Mutating a minibinder against an ArsC family protein

Target, an ArsC family protein: MLFVCYPKCTTCQKAKKWLTEKGISFEERDIKTENPTKEELEAWYKKSGLPLKRFFNTSGILYKEMKLKDRLPEMTEDEQLTLLSTDGMLVKRPILISDEQVLVGFKEKEWETLKA

Starting binder, 64 residues: SFYNFLSPEEKEMADEMAEEFEGMANYLDVLIDLMEKNGEYGEAYKEAVELKKFVVFLIDFLSQ

A model of the two together, with the target as the first chain:
């Protein structure tokens, strides 16, 4: 399992504690210094079955400064994936990637569906 | 828990409020990281840490 996070993020720390308490093994990746590639984001998006908007850090400084709330509806999915690949701080965290699932943002109810 | 006594409409409101507080925590995470990297452990740092603790408490309260 790959756990993509910003190490200083409170939400990421809560999710990591949850994984550890469940005895789930994972590899950790820093979303800021090793940001997701466009190819990775596309693969994760397709596997997740989630709306692409879920992959945006909507509370983030960059999201607000770039006025993405108003811009995203006018962008294609390919354009949105390209944008997400430009800066890891635009990407919602944590992301948990397994062979069967991709989970985006820590929501305990969703993470309890995890097949370990 | 407080959450379990809420109507469906009230649960939606609580979820939206918790999401707003999560955003505040994310802001504070970045601010605190910046202060630590610059060695700034003064009064503003202490206030940011305490505010984050309170915000995290509210998120947990609204999610239980």

The site includes target loop residues Y6, K8, C9, K32 and S59 and target helix residues T10, K14 and I61, a largely polar surface rich in lysine. The binder meets it mainly with helix 1, and helix 2 plays a smaller part. All structures and binding effects here are computed, and it would take experiments to confirm them. Every mutation is in the binder, and each design is built from and compared with the best design so far, initially the starting one.

1. Q: Binder E22, in helix 1, hydrogen-bonds to target T11 and rests against it. In your view, does E22Q make the binder stick better?

A: No, predicted binding is worse, and the mutation is dropped. The variant has no reliable placement on the target. Glutamine keeps nearly the same shape, so the negative charge may be what matters near this lysine-rich site.

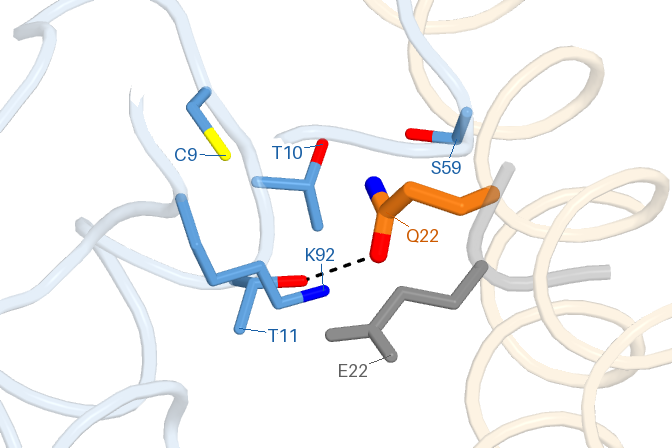
E22Q near target C9, T10, T11, S59 and K92, with the old side chain gray, the new one orange and target residues blue. Throughout, dashed lines are the polar contacts of just the one model drawn; the text goes by what most predictions agree on, which may be fewer bonds.

2. Q: Binder V56, in helix 2, only grazes target T10. What happens to binding if we go with V56T?

A: It is predicted to weaken, so V56 stays. No dependable bound arrangement emerges, and so slight a contact does not explain the loss.

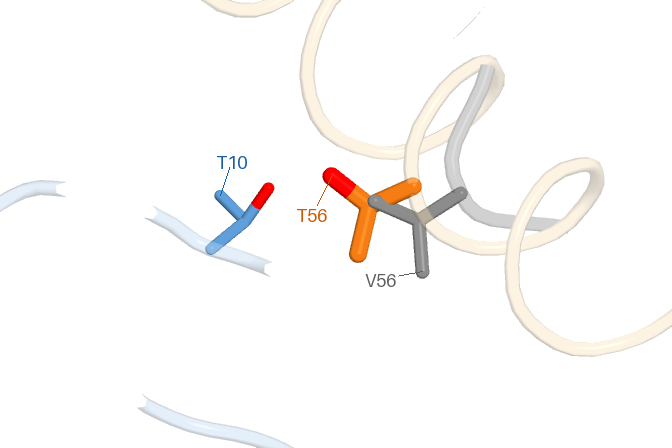
V56T beside target T10.

3. Q: In binder helix 2, K52 brushes target T10 and D60 forms a salt bridge with target K14. Would K52A+D60S bind less well than the best design so far?

A: Yes, less well in the prediction, and neither mutation is kept. The new contacts are uncertain. Serine cannot make the salt bridge, a plausible cost, but K52A may share the responsibility.

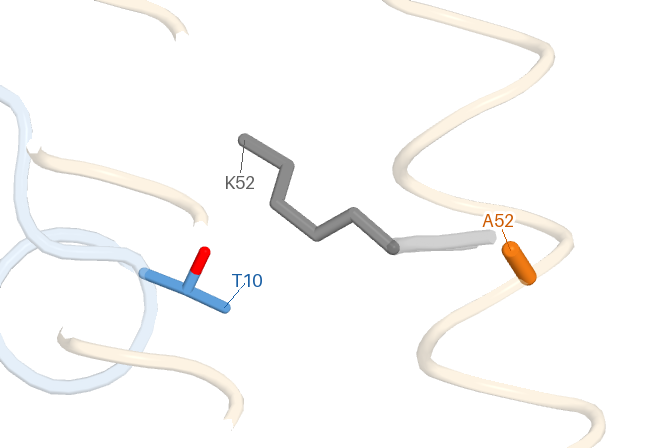
K52A near target T10, with the variant laid onto the earlier design's pose.

4. Q: In binder helix 1, E22 hydrogen-bonds to target T11 and Y27 lies against target I61. If you tried E22Q+Y27L, what would you anticipate?

A: A decline in computed binding, so the pair is discarded. The binder finds no clear position. E22Q is already unfavorable alone, which leaves the effect of exchanging the aromatic ring for leucine unknown.

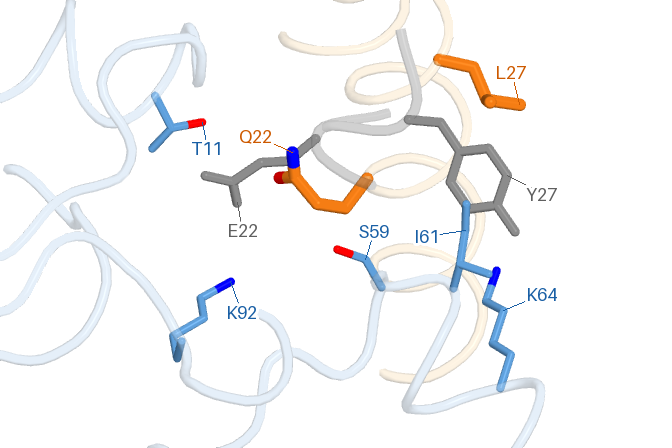
E22Q+Y27L with target T11, S59, I61, K64 and K92.

5. Q: Binder E22 hydrogen-bonds to target T11, and two turns along helix 1, V30 leans on target Y6. Plainly, does E22M+V30I help or harm?

A: It harms predicted binding and is not kept. The modelled complex is too uncertain to read. Methionine removes the charge, as glutamine does, which may account for the decline without implicating the larger isoleucine.

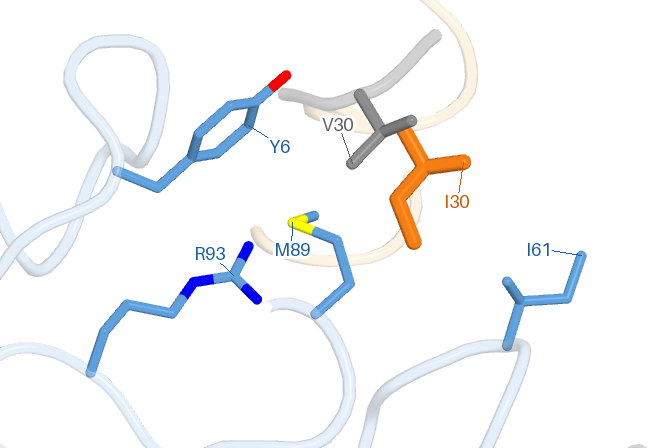
V30I among target Y6, I61, M89 and R93.

6. Q: Binder D29, in helix 1, nestles against target K8, C9 and T10, hydrogen-bonding to that threonine's backbone and side chain. Binder K52 skims the same threonine. Does D29G+K52A leave binding unchanged?

A: No, predicted binding goes down, and the starting design stays. No convincing complex forms. Glycine removes the hydrogen-bonding side chain and tends to loosen helices, either of which could hurt, though its effect is not separated from that of K52A.

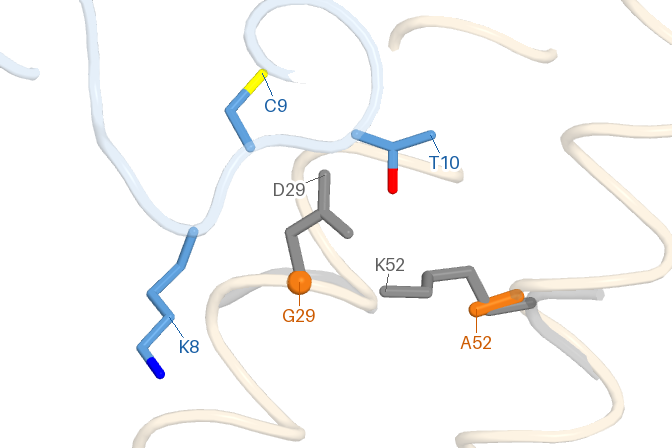
D29G+K52A near target K8, C9 and T10, with the variant laid onto the earlier design's pose.

7. Q: Binder K52 makes only a glancing contact with target T10 from helix 2. Does K52V alone make the binder stick better?

A: No, it is expected to bind worse, so the lysine remains. The variant's placement is unresolved, and the old contact explains little. Valine, branched close to the backbone, may suit the helix poorly.

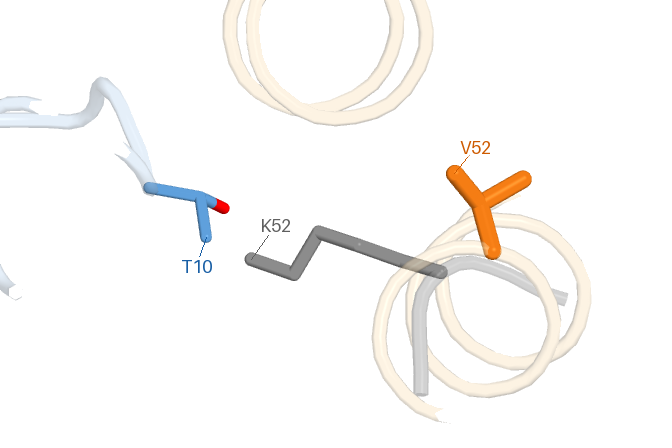
K52V near target T10, superimposed on the earlier design's pose.

8. Q: In helix 1, binder Y27 rests on target I61 while binder D29 hydrogen-bonds to target T10. What happens with Y27R+D29L?

A: Modelled binding gets weaker, and both are dropped. No new contacts can be trusted. Adding an arginine and removing an aspartate both reduce the binder's negative charge, probably a poor match for the target's lysines.

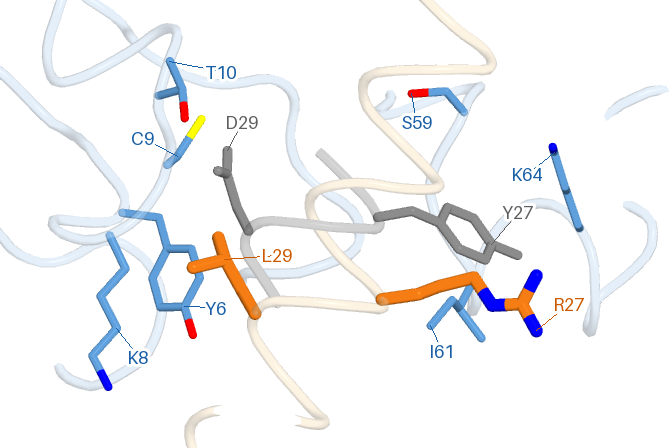
Y27R+D29L with target Y6, K8, C9, T10, S59, I61 and K64.

9. Q: Binder D29 fits against target K8, C9 and T10, hydrogen-bonding to the last. Would D29L by itself bind less well than the best design so far?

A: Yes, it is predicted to bind less well, so D29 stays. Although the bound arrangement is unclear, this design isolates the position. Leucine is roughly similar in shape but accepts no hydrogen bonds, suggesting that the carboxylate is what counts.

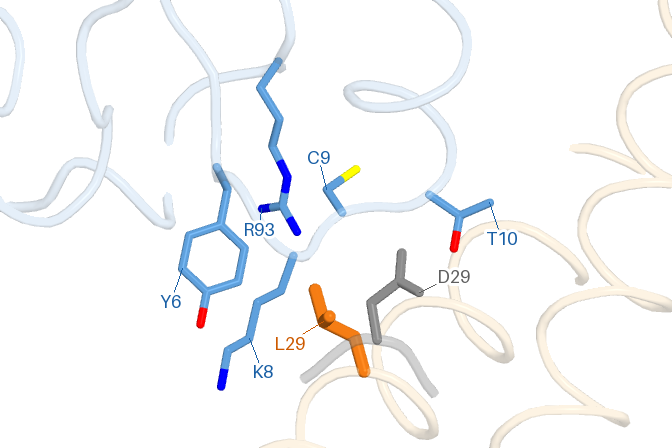
D29L with target Y6, K8, C9, T10 and R93.

10. Q: Binder Y27 sits against target I61, and binder K52 just reaches target T10. What would you anticipate from Y27H+K52H, one mutation in each helix?

A: Essentially no change in predicted binding, so the starting design is retained. There is no trustworthy placement to explain this. Histidine may be tolerable at both positions, or the two effects may offset each other.

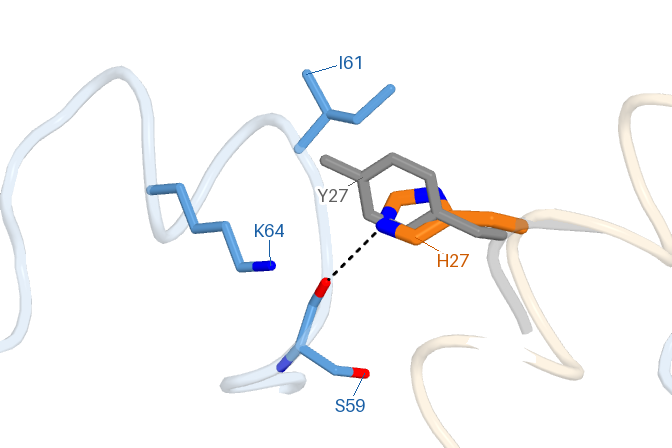
Y27H near target S59, I61 and K64.

11. Q: Binder K37, in helix 1, lies close to another positive side chain, target K32. Put plainly, does K37E help or harm?

A: It helps predicted binding greatly, and K37E is carried forward in the new best design so far. Binder E37 forms a salt bridge with target K32. The likely reason for the large gain is that one change both removes a repulsion and adds an attraction.

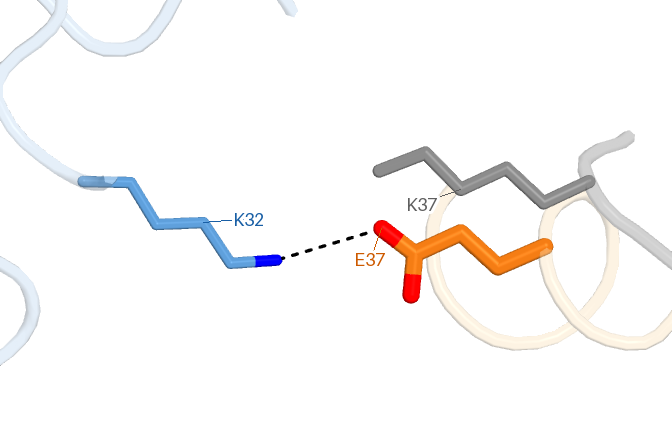
K37E beside target K32.

12. Q: Binder A18, in helix 1, has no lasting contact with the target. Does A18K leave binding unchanged?

A: No, computed binding goes down, and A18 stays. The lysine finds no steady partner either. Elsewhere, binder E22 and N26 lose their hold on target T11, and N26 instead hydrogen-bonds to target N57, S59 and R93. These shifts do not clearly explain the decline, though extra positive charge may be unwelcome near this site.

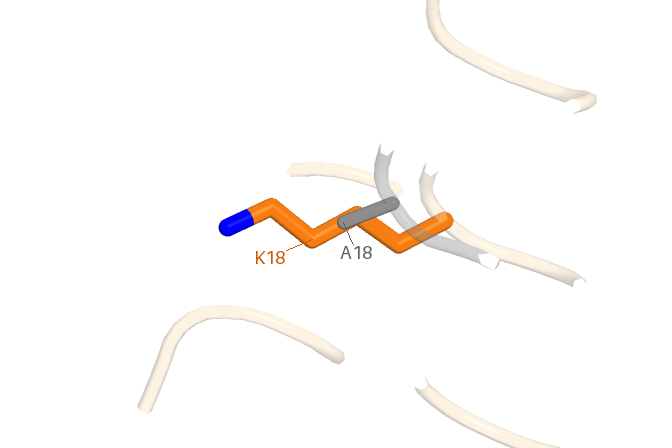
A18K, with no target residue close enough to be drawn.

13. Q: In helix 1 of the best design so far, N26 hydrogen-bonds to target T11 and D29 to target T10. Do you think N26R+D29Y makes the binder stick better?

A: No, predicted binding is far worse, and the pair is rejected. The binder has no well-defined position. Two short polar side chains become bulky ones, which could both crowd the interface and break its hydrogen bonds.

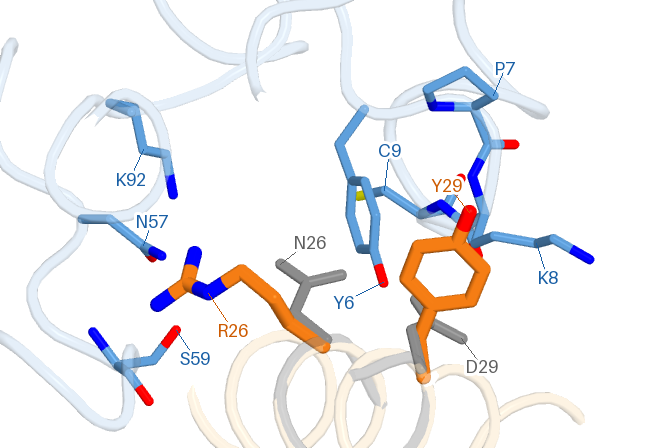
N26R+D29Y near target Y6, P7, K8, C9, N57, S59 and K92, overlaid on the earlier design's pose.

14. Q: In binder helix 1, V30 lies against target Y6 and I61, and E36 forms a salt bridge with target K8. What happens if we go with V30G+E36D?

A: Binding is predicted to weaken, and neither is kept. Binder G30 only grazes target I61 and M89, while the shorter D36 loses the salt bridge. Binder E22 and N26 again leave target T11, with N26 moving to target N57, S59 and R93. Lost packing, lost reach or a less stable helix could each contribute.

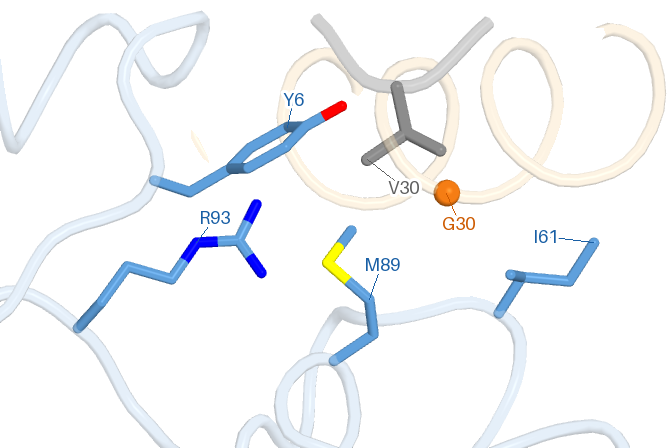
V30G among target Y6, I61, M89 and R93.

15. Q: Binder N26 hydrogen-bonds to target T11 from helix 1, and binder K52 brushes target T10 from helix 2. Would N26L+K52E bind less well than the best design so far?

A: Yes, far less well by prediction, so both are dropped. No credible complex emerges. Leucine cannot replace the asparagine's hydrogen bonding, but either mutation could be responsible. Adding negative charge evidently does not guarantee a gain.

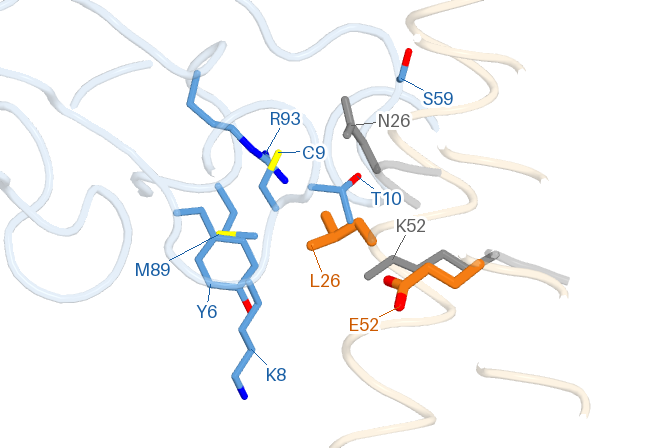
N26L+K52E with target Y6, K8, C9, T10, S59, M89 and R93.

16. Q: Along binder helix 1, V30 touches target Y6 and I61, and E36 pairs with target K8. If you tried V30F+E36Q, what would you expect?

A: A steep decline in modelled binding, and the pair is discarded. The new contacts cannot be established. Phenylalanine may be too large for the space and glutamine cannot form the salt bridge, but their shares of the loss are unknown.

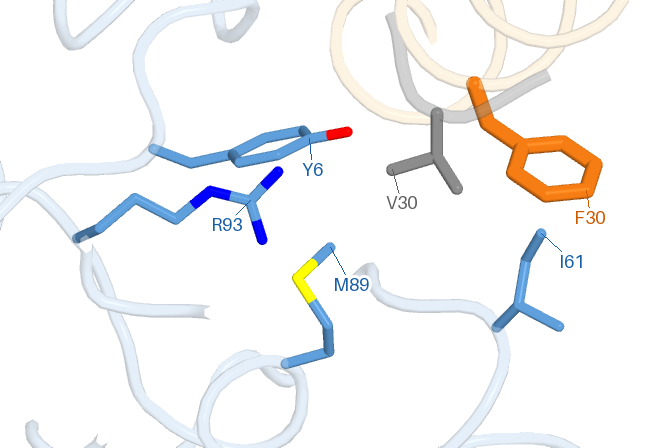
V30F among target Y6, I61, M89 and R93.

17. Q: In the best design so far, E19 in helix 1 forms a salt bridge with target K107. Does E19Y help or harm?

A: It harms predicted binding badly, so E19 stays. The variant cannot be placed with confidence. Replacing an acid with a bulky neutral ring gives up the attraction to target K107, a likely part of the cost.

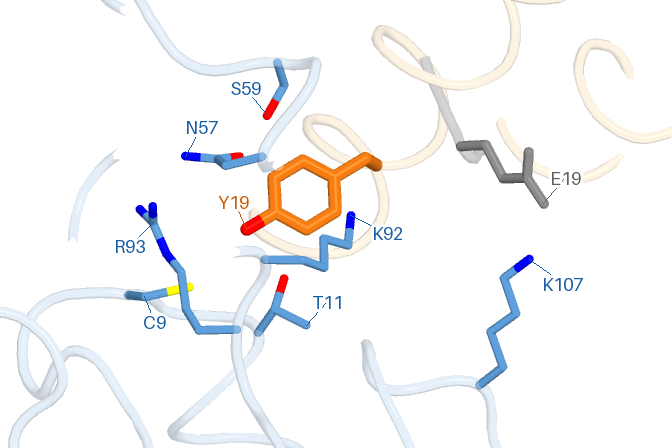
E19Y with target C9, T11, N57, S59, K92, R93 and K107.

18. Q: In binder helix 1, K11 has no consistent target contact, while V30 rests against target Y6 and I61. Does K11R+V30E leave binding unchanged?

A: No, predicted binding goes up sharply, and both join K37E in the best design so far. Binder E30 forms a salt bridge with target R93, hydrogen-bonds to target N57 and the backbone of target I61, and fits against target G60, I61 and M89. Binder R11 still has no steady contact. Glutamate plausibly satisfies polar groups that valine could not, although neither mutation is tested alone. Binder E22 and N26 leave target T11, and N26 hydrogen-bonds to target N57, S59 and R93. That shift also occurs in designs predicted to be weaker, so it cannot by itself explain the gain.

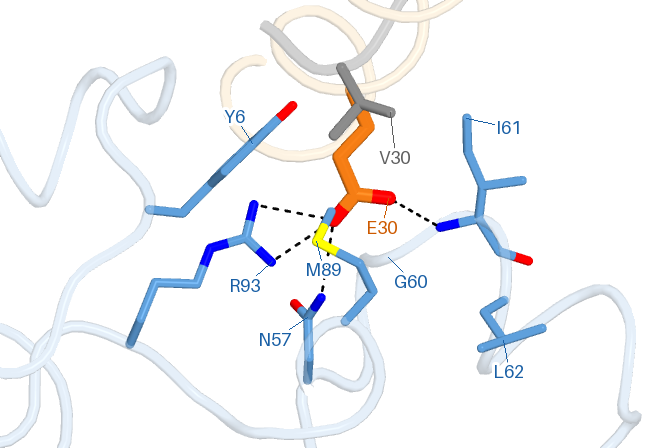
V30E among target Y6, N57, G60, I61, L62, M89 and R93.

19. Q: Binder S7 lies in a loop and makes no regular contact with the target. Does S7N make the binder stick better?

A: No, predicted binding stays roughly where it was, and S7 is retained. The asparagine does not engage the target either, as might be expected of a small polar exchange outside the interface.

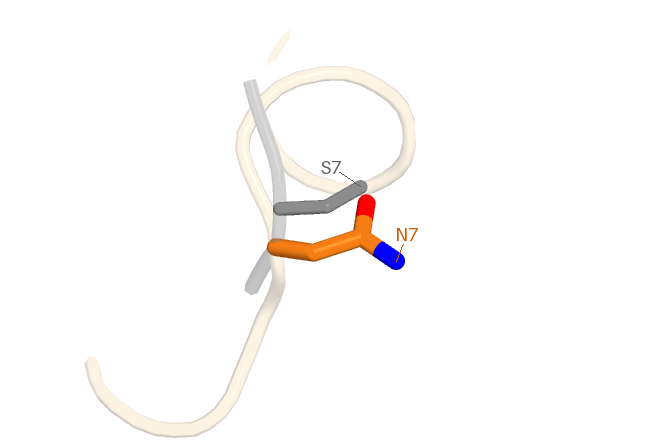
S7N, with no target residue near enough to be drawn.

The best design overall is K11R+V30E+K37E, which has a confidently modelled interface and is predicted to bind far better than the start.

Its sequence: SFYNFLSPEEREMADEMAEEFEGMANYLDELIDLMEENGEYGEAYKEAVELKKFVVFLIDFLSQ

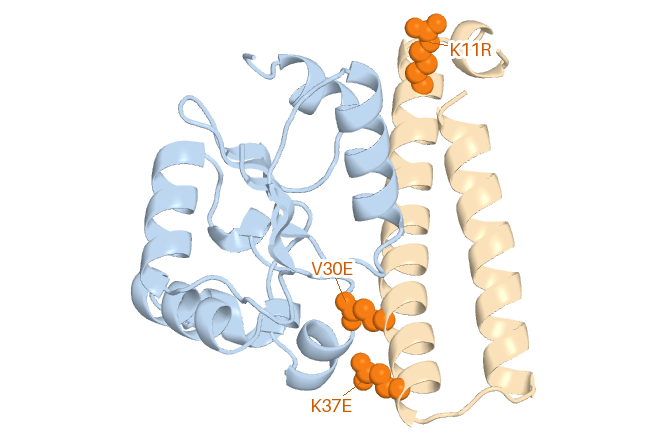
The whole final complex, with the target pale blue, the binder pale orange and side chains that differ from the start as orange spheres.

For this target, the predictions favor a helix that places acidic side chains opposite specific positive residues. Binder E30 pairs with target R93, binder D33 and E37 with target K32, and binder E36 with target K8. The clearest single lesson is at binder position 37, where reversing a like charge brings a large predicted gain.

Short polar side chains suit the middle of this face. Binder D29 hydrogen-bonds to the backbone and side chain of target T10, binder N26 to target N57, S59 and R93, and binder D33 to target Y6. Alongside them, the ring of binder Y27 lies against target I61 and K64, and binder K52 reaches from helix 2 to hydrogen-bond to target T10.

The predictions argue against replacing binder D29 with a nonpolar residue and against lysine at binder positions 18 and 37. They also disfavor E19Y and E22Q, which remove acids, and K52V and V56T in helix 2, although all four are tested only on earlier designs. Evidence from paired mutations, which is less certain, warns against larger residues at binder position 26, glycine or phenylalanine at 30, and a shortened or neutral side chain at 36. Above all, the predictions favor negative charge where it can reach a partner, with the nearby hydrogen bonds left intact.